User: The target is a WbqC-like family protein from Alteromonadales: MILSVMQPTYLPWLGYFALIQSADKFVFLDDVKLEKSDWHIRNRIKAKNQPLMLSCHVSTPNGRSAATIENTPFVKETVWKKKHLKSIYENYNKTDYFEELFPVLSSVFEKDKLNTVAEFNIALIKALMDYIGINTPTFISSKLSNVEGVKDSRLVSLCNILDCDVYLSPIGAKDYIEEFTPGGQLVKNNIDVYYQNFEHPEYLQRNGNFESHLSVIDCLFNIGPSKANELIKCSTKKAHHYADFY

The starting binder is a nanobody, numbered sequentially along its chain: QVQLQESGGGLVQPGGSLRLSCAASGLISSILDMGWFRQAPGKEREFVAMIDWQGDYTDYADSVKGRFTISRDNGKNTVYLQMDSLKPEDTAVYYCAAVGPSDMMAFGRSRFTSWGQGTQVTVSS

Co-folded model of the target and the binder:
Amino acid sequence: MILSVMQPTYLPWLGYFALIQSADKFVFLDDVKLEKSDWHIRNRIKAKNQPLMLSCHVSTPNGRSAATIENTPFVKETVWKKKHLKSIYENYNKTDYFEELFPVLSSVFEKDKLNTVAEFNIALIKALMDYIGINTPTFISSKLSNVEGVKDSRLVSLCNILDCDVYLSPIGAKDYIEEFTPGGQLVKNNIDVYYQNFEHPEYLQRNGNFESHLSVIDCLFNIGPSKANELIKCSTKKAHHYADFY
Amino acid sequence: QVQLQESGGGLVQPGGSLRLSCAASGLISSILDMGWFRQAPGKEREFVAMIDWQGDYTDYADSVKGRFTISRDNGKNTVYLQMDSLKPEDTAVYYCAAVGPSDMMAFGRSRFTSWGQGTQVTVSS
């Protein structure tokens, strides 16, 4: 059984969904530190001439050092949500899949009960998973019992709780996992380690030259859920075993 | 690849000011964010400030808010750190860093994959 774990980010890119699709179980790691400059509250969409960054507005009522993805609320004034929907409308309303995708997004944006970064991001990711047709079982780390450890030891704890003996990591986490030894605490605890090998595809994208690494909604608006699902599969290459780097 | 070159470090008295510059060259169209980190002797490298490439979003460490200002020059591919009201605790090597698109799933310091060689800032009491 393959586990993947990732922090819930705002409207993530294609590779995020490729990671979920490649796993047997997926954990939203929401009980870790929130950084305002990170992808937890921002991502890019395509505008006429260049990518446009969308940034959520959050508060840190107990101070920045105490802020986690799970405990960080949005500011009470929700003007930023309306501005994000307006930006999405203005840049995607002429795409082939606008009429079916835009209501999915606006439905989540308009939910009054999604008051934290974790709640909002997870709701968006799950709505997009459903739209794409990705059915991987998902879990939330802050709601699991007996999760222990920090850094790669926490990943070991999650694998054990969920009965997974293979960990599939994004490549960007390799330096984090293997800081001290090949395969880190995972391999030391008999959990095999692979790294995602996702090659960002090109697809028909409106408004000039192709821009990679945008929010997945750019792909979905332009080519739709069925083609996006197929594109994710074709763009996911054989994962790298951790030992192949030594 | 992206190459980063810092300048503007030096010696300053407490309460003084310095302006650091970071010039980016190479594959600069791939840059998403630029930022500053610092490392005092015997300590871990720590976040100071970040600006997105479009210049609309900034972030600061709590220890420098209100004293430091990050900015960019659209025409020169250069990011600046204006450091005012300097304290002895600000003494460190200051590193410029950049984020590219391939790090969309890394967080914190791990997002920054391109680094300058550093410039020394010394605030002598």

How does it sit?

Reply: Its CDR3 lays Met104, Met105 and Phe107 against a target surface including Met6, Trp13 and Trp39. Binder Asp33, Asp59 and Arg111 form salt bridges with target Arg42, Arg64 and Asp38, respectively. All structures and binding effects here are model predictions, and experiments might disagree.

User: Binder Pro101 rests on target His213, which Ser102 grazes. Would p.Pro101Glu/p.Ser102Tyr likely compromise the hold?

Reply: Yes, it is predicted to. No reliable pose emerges, so contacts cannot explain why.

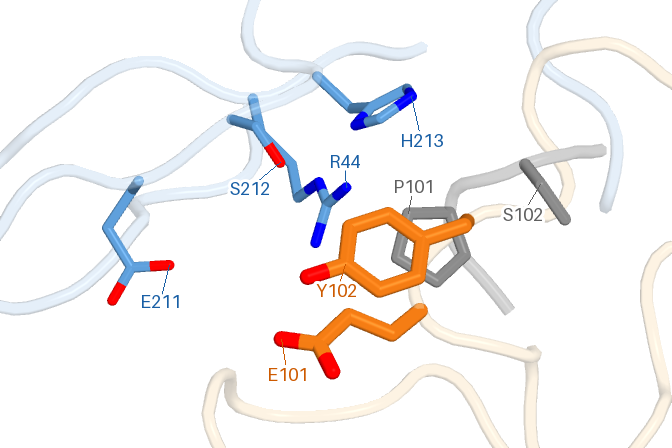
The p.Pro101Glu/p.Ser102Tyr site near target Glu211 and His213, with old side chains gray, new ones orange and target residues blue. Only one of the repeated predictions is pictured each time, with dashes for its possible hydrogen bonds; the text follows the consensus of the predictions, so the two can differ.

User: Binder Met105 nestles against target Met6, Trp13, Leu19 and Pro170. Is p.Pro101Val/p.Met105Glu harmful or helpful?

Reply: Harmful, by prediction. The placement is uncertain, and neither substitution can be singled out.

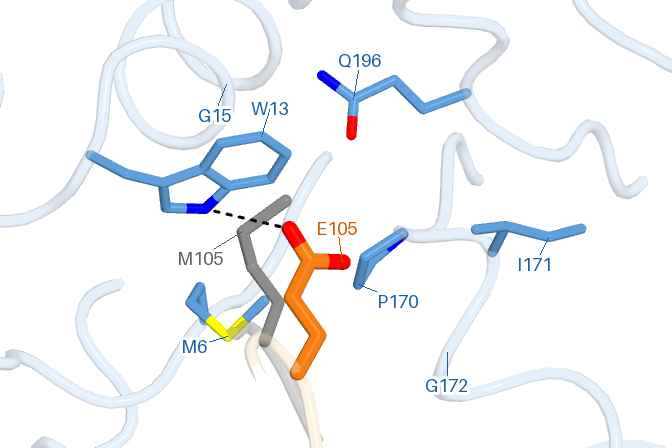
The p.Met105Glu substitution near target Met6, Trp13 and Pro170.

User: Binder Gly108 makes a backbone hydrogen bond to target Asp38. State how p.Gly108Ala alters the interaction.

Reply: The predicted interaction is greatly diminished, with no dependable pose. The loop may need glycine's compactness or backbone freedom.

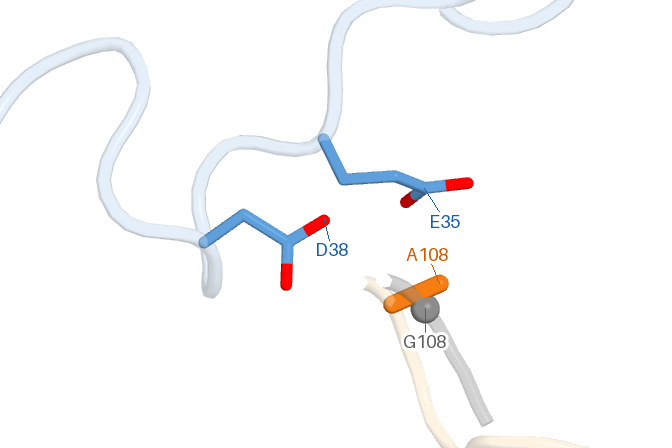
The p.Gly108Ala substitution near target Glu35 and Asp38.

User: Binder Phe107 lies against target Met6, Gln7, Thr9, Asp38 and His40. Would p.Pro101Thr/p.Phe107Tyr weaken the hold?

Reply: Yes, probably. The model cannot place this variant confidently, leaving the cause open.

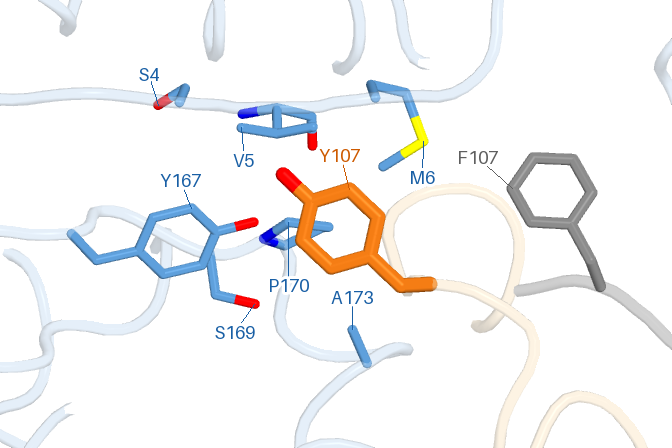
The p.Phe107Tyr substitution near target Met6 and Tyr167, with the variant laid onto the earlier pose.

User: Binder Arg111 pairs with target Asp38 and bonds to Ser37's backbone. Does p.Phe107Tyr/p.Arg111Lys harm or help?

Reply: It is expected to harm, again without a settled pose. Both steps with Tyr107 suffer, so its hydroxyl may fit poorly, though it is never tested alone.

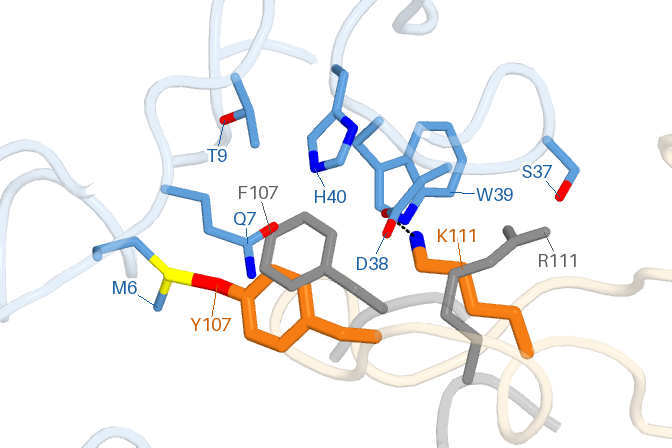
The p.Phe107Tyr/p.Arg111Lys pair near target Met6, Ser37 and Asp38.

User: Binder Asp59 pairs with target Arg64 and bonds to Ser37's backbone. How does p.Asp59Tyr alter the interaction?

Reply: It diminishes the modelled interaction. The pose is unclear, but losing the charge opposite Arg64 is a plausible cause.

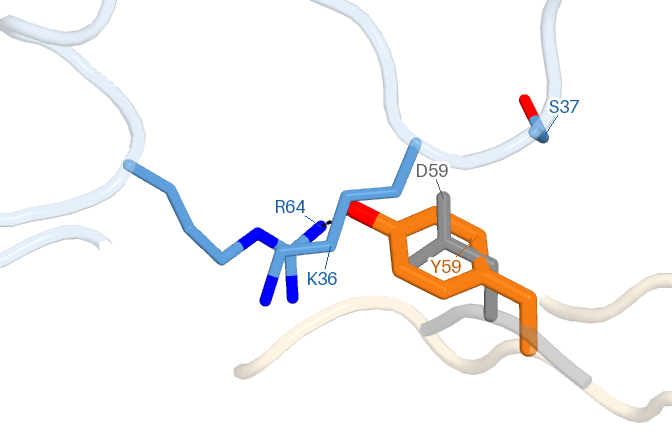
The p.Asp59Tyr substitution near target Lys36, Ser37 and Arg64.

User: Binder Asp56 has no lasting target contact. Would p.Asp56Ser compromise the hold?

Reply: Unlikely; the predicted hold tightens greatly, making this the running best. Ser56 only brushes target Met53, but binder Phe47, Tyr57 and Asp59 gain packing on target Ser37, Ser55 and Lys36, respectively. Removing the charge may let CDR2 settle better.

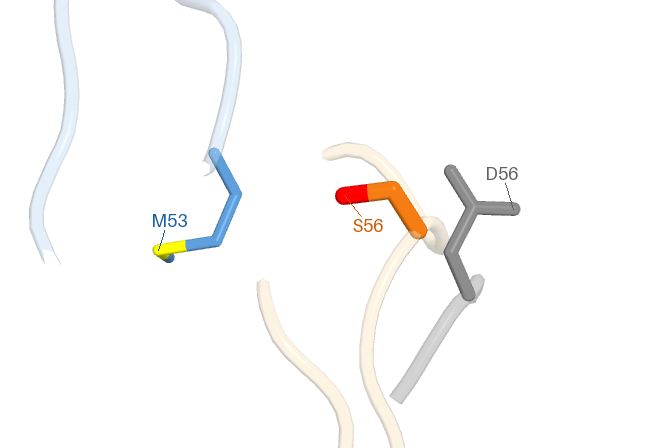
The p.Asp56Ser substitution beside target Met53.

User: Binder Gln54 now skims target Pro51, while Met105 keeps its largely nonpolar surroundings. Is p.Gln54Phe/p.Met105Asp harmful or helpful?

Reply: Helpful in the model, and both carry forward. Phe54 packs against target Gln50 and Pro51, while Asp105 hydrogen-bonds to the backbone of target Ile171 and Gly172. Either the ring's broad surface or those bonds could account for the gain.

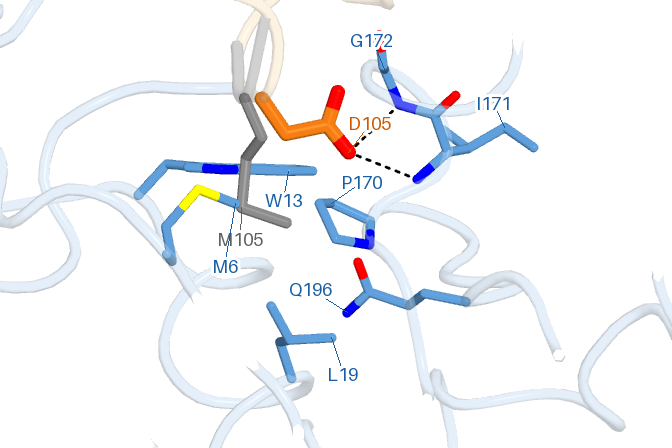
The p.Met105Asp substitution near target Pro170, Ile171 and Gly172.

User: Binder Ala106 now touches target Gly172. State how p.Ala106Glu alters the interaction.

Reply: The computed interaction is diminished. Glu106 hydrogen-bonds to target Tyr167 and Tyr176, but in a different pose, suggesting the original arrangement cannot accommodate a long, charged side chain.

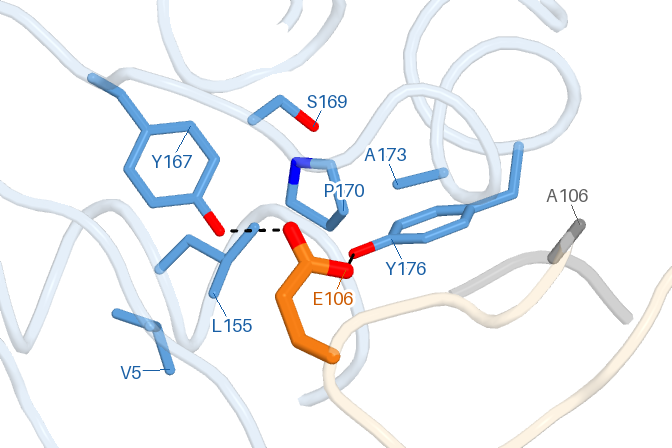
The p.Ala106Glu substitution near target Tyr167 and Tyr176, with the old binder laid onto the new pose.

User: Binder Pro101 still meets target His213, and Ser110 has no stable contact. Would p.Pro101Lys/p.Ser110Ala loosen the hold?

Reply: Unlikely; it probably tightens, and this becomes the running best. In a shifted pose, Lys101 forms a salt bridge with target Glu211 and a hydrogen bond with Ser212. Ala110 packs on target Trp39 and bonds through its backbone to Asp38. Lysine's charge plausibly helps, since glutamate, valine and threonine lack that pairing, but all were tested alongside other substitutions.

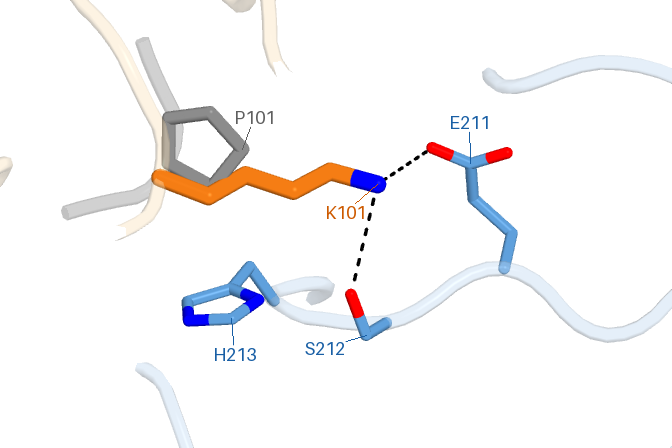
The p.Pro101Lys substitution near target Glu211, Ser212 and His213.

User: Binder Asp33 pairs with target Arg42, and Tyr57 spans target Lys36, Ile41, Arg42, Met53 and Ser55. Is p.Asp33Asn/p.Tyr57His harmful or helpful?

Reply: Very harmful, the model predicts. Asn33 offers Arg42 only a hydrogen bond, and the smaller His57 scarcely reaches its neighbors. Lost charge and lost packing may both contribute.

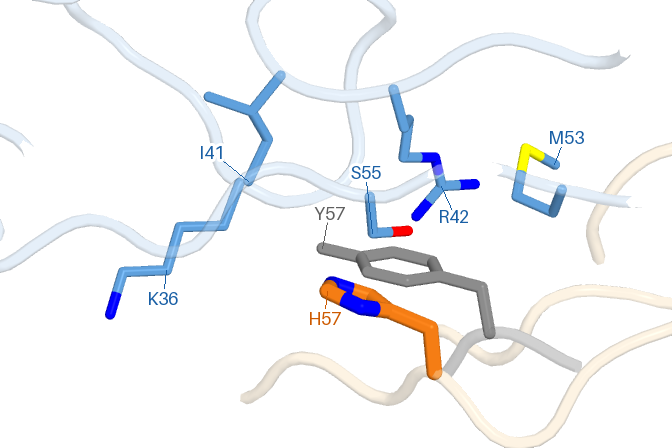
The p.Tyr57His substitution near target Lys36, Arg42 and Ser55.

User: Binder Asp59 still pairs with target Arg64, while Phe107 now packs on target Gln7, Leu155, Ala173, Tyr176 and Ile177. What does p.Asp59Tyr/p.Phe107Ile do to the interaction?

Reply: It is predicted to diminish it. Tyr59 trades the salt bridge for a hydrogen bond, and Ile107 packs only against target Met6. Tyr59 already hurt alone, so isoleucine's share is uncertain.

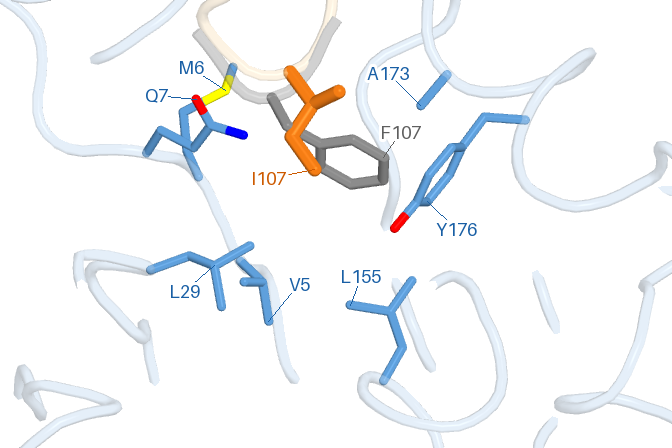
The p.Phe107Ile substitution near target Met6, Gln7 and Tyr176.

User: Binder Gly108 now shares a backbone hydrogen bond with target Trp39, and Asp33 retains its salt bridge. Would p.Asp33Ser/p.Gly108Tyr compromise the hold?

Reply: Yes, severely, by prediction. Ser33 merely hydrogen-bonds to target Arg42, Tyr108 meets target Trp13, and the pose shifts. This fits a need for both the charge and the glycine.

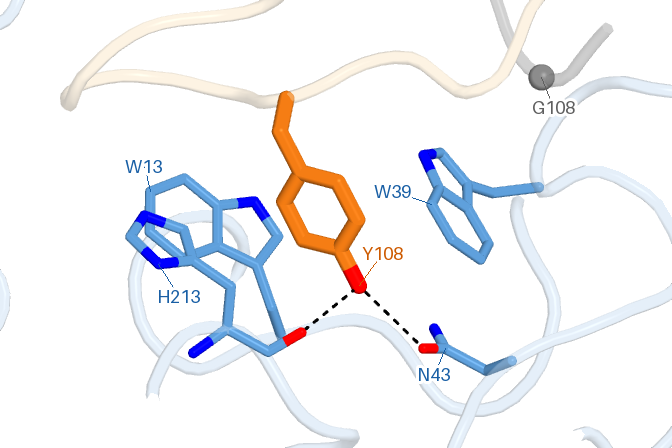
The p.Gly108Tyr substitution near target Trp13 and Trp39, with the old binder laid onto the new pose.

User: Binder Asp105 now hydrogen-bonds to target Trp13, and Arg111 pairs with target Asp175. Does p.Asp105Arg/p.Arg111Ser harm or help?

Reply: The expected harm is large. Arg105 rests on target Gly172, which Ser111 hardly reaches. Losing the Trp13 bond, the salt bridge or both probably explains it.

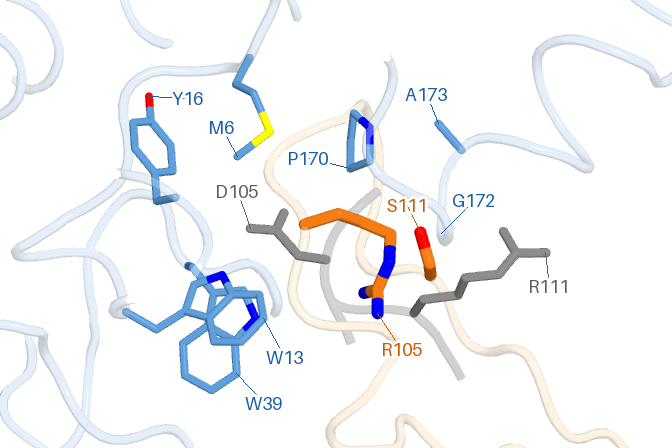
The p.Asp105Arg/p.Arg111Ser pair near target Trp13 and Gly172.

User: Binder Asp33 remains paired with target Arg42. State how p.Asp33Tyr alone alters the interaction.

Reply: The modelled interaction is sharply diminished. Tyr33 packs on target Trp39 and Met53 and bonds to Ser37's backbone, but the salt bridge disappears. With asparagine and serine also faring badly, the negative charge looks important.

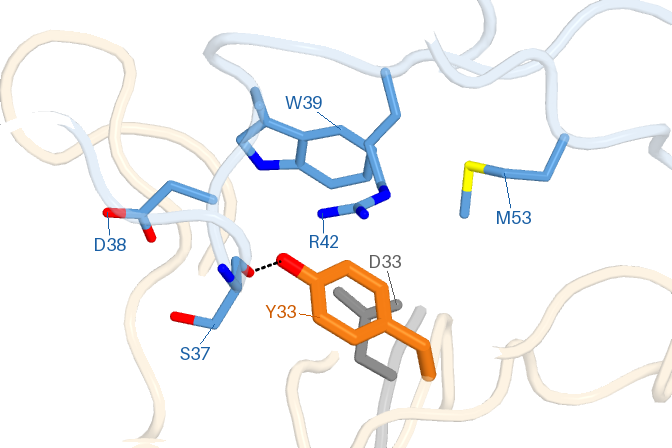
The p.Asp33Tyr substitution near target Trp39, Arg42 and Met53.

User: Binder Gly100 makes no consistent contact, while Arg109 pairs with target Asp38 and touches Gln7 and Lys33. Would p.Gly100Leu/p.Arg109Glu weaken the hold?

Reply: Unlikely; the computed hold tightens, giving a new running best. Neither new residue contacts the target steadily, but the pose shifts and binder Phe107 regains target Met6, Thr9 and Asp38. The benefit may be indirect, through loop shape.

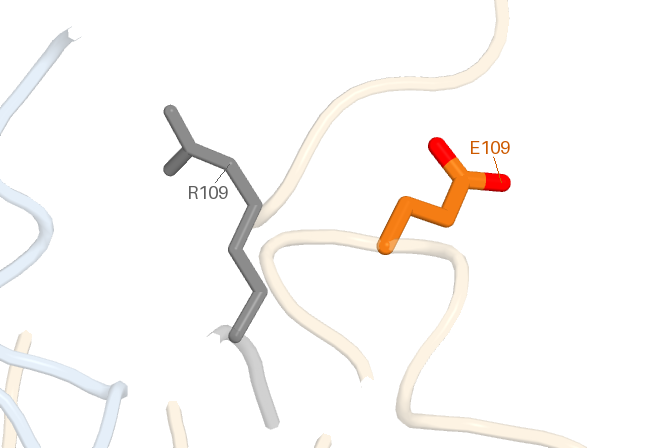
The p.Arg109Glu substitution, with the old binder laid onto the new pose and no target residue close enough to draw.

User: Binder Phe54 lies on target Gln50 and Pro51. Is p.Phe54Ile harmful or helpful?

Reply: Neither; it is predicted to be roughly neutral, so Phe54 stays. Ile54 packs on target Arg44, Pro51, Leu52 and Met53, suggesting either hydrophobic shape serves.

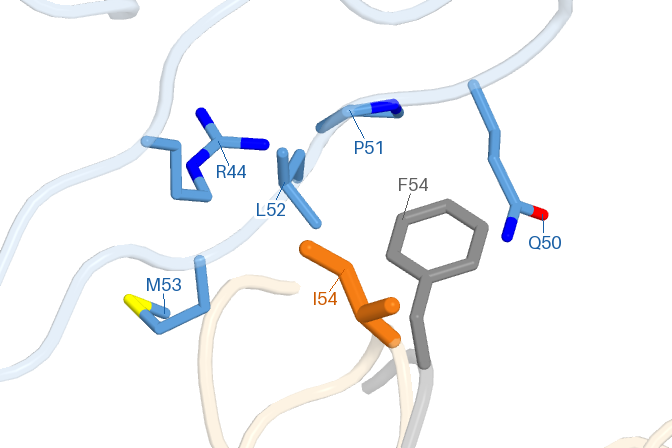
The p.Phe54Ile substitution near target Arg44, Pro51 and Met53.

User: Which design is best overall, and what does this target want?

Reply: The best carries p.Gln54Phe/p.Asp56Ser/p.Gly100Leu/p.Pro101Lys/p.Met105Asp/p.Arg109Glu/p.Ser110Ala, and its predicted binding is far better than the start's, with a confidently modelled interface.

Its sequence is: QVQLQESGGGLVQPGGSLRLSCAASGLISSILDMGWFRQAPGKEREFVAMIDWFGSYTDYADSVKGRFTISRDNGKNTVYLQMDSLKPEDTAVYYCAAVLKSDMDAFGEARFTSWGQGTQVTVSS

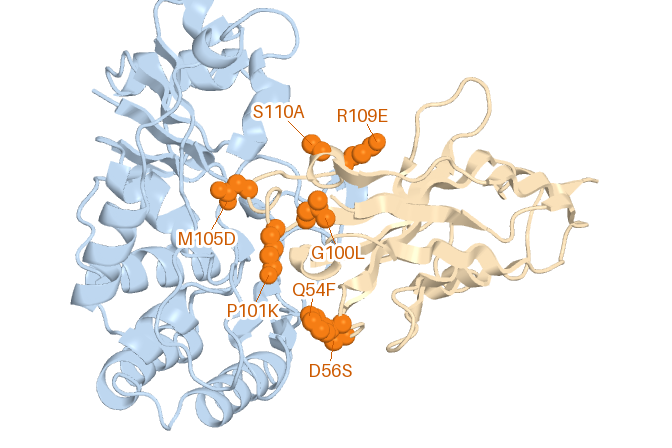
The final complex, with the target pale blue, the binder pale orange and side chains differing from the start as orange spheres.

The predictions favor complementary charges: binder Asp33, Asp59, Lys101 and Arg111 facing target Arg42, Arg64, Glu211 and Asp38, respectively. Around these, they favor a hydrophobic residue at binder position 54, serine over aspartate at 56, and Tyr57 across target Lys36 and Arg42. In CDR3, Met104 and Asp105 meet target Trp13, while Phe107 covers target Met6 through Thr9's loop, though several of these preferences rest on paired substitutions and Met104 is never varied.

They argue against removing the charges at binder positions 33 and 59, enlarging Gly108, or placing glutamate at 106. Extra contacts at those sites do not appear to repay a lost salt bridge or a disturbed loop.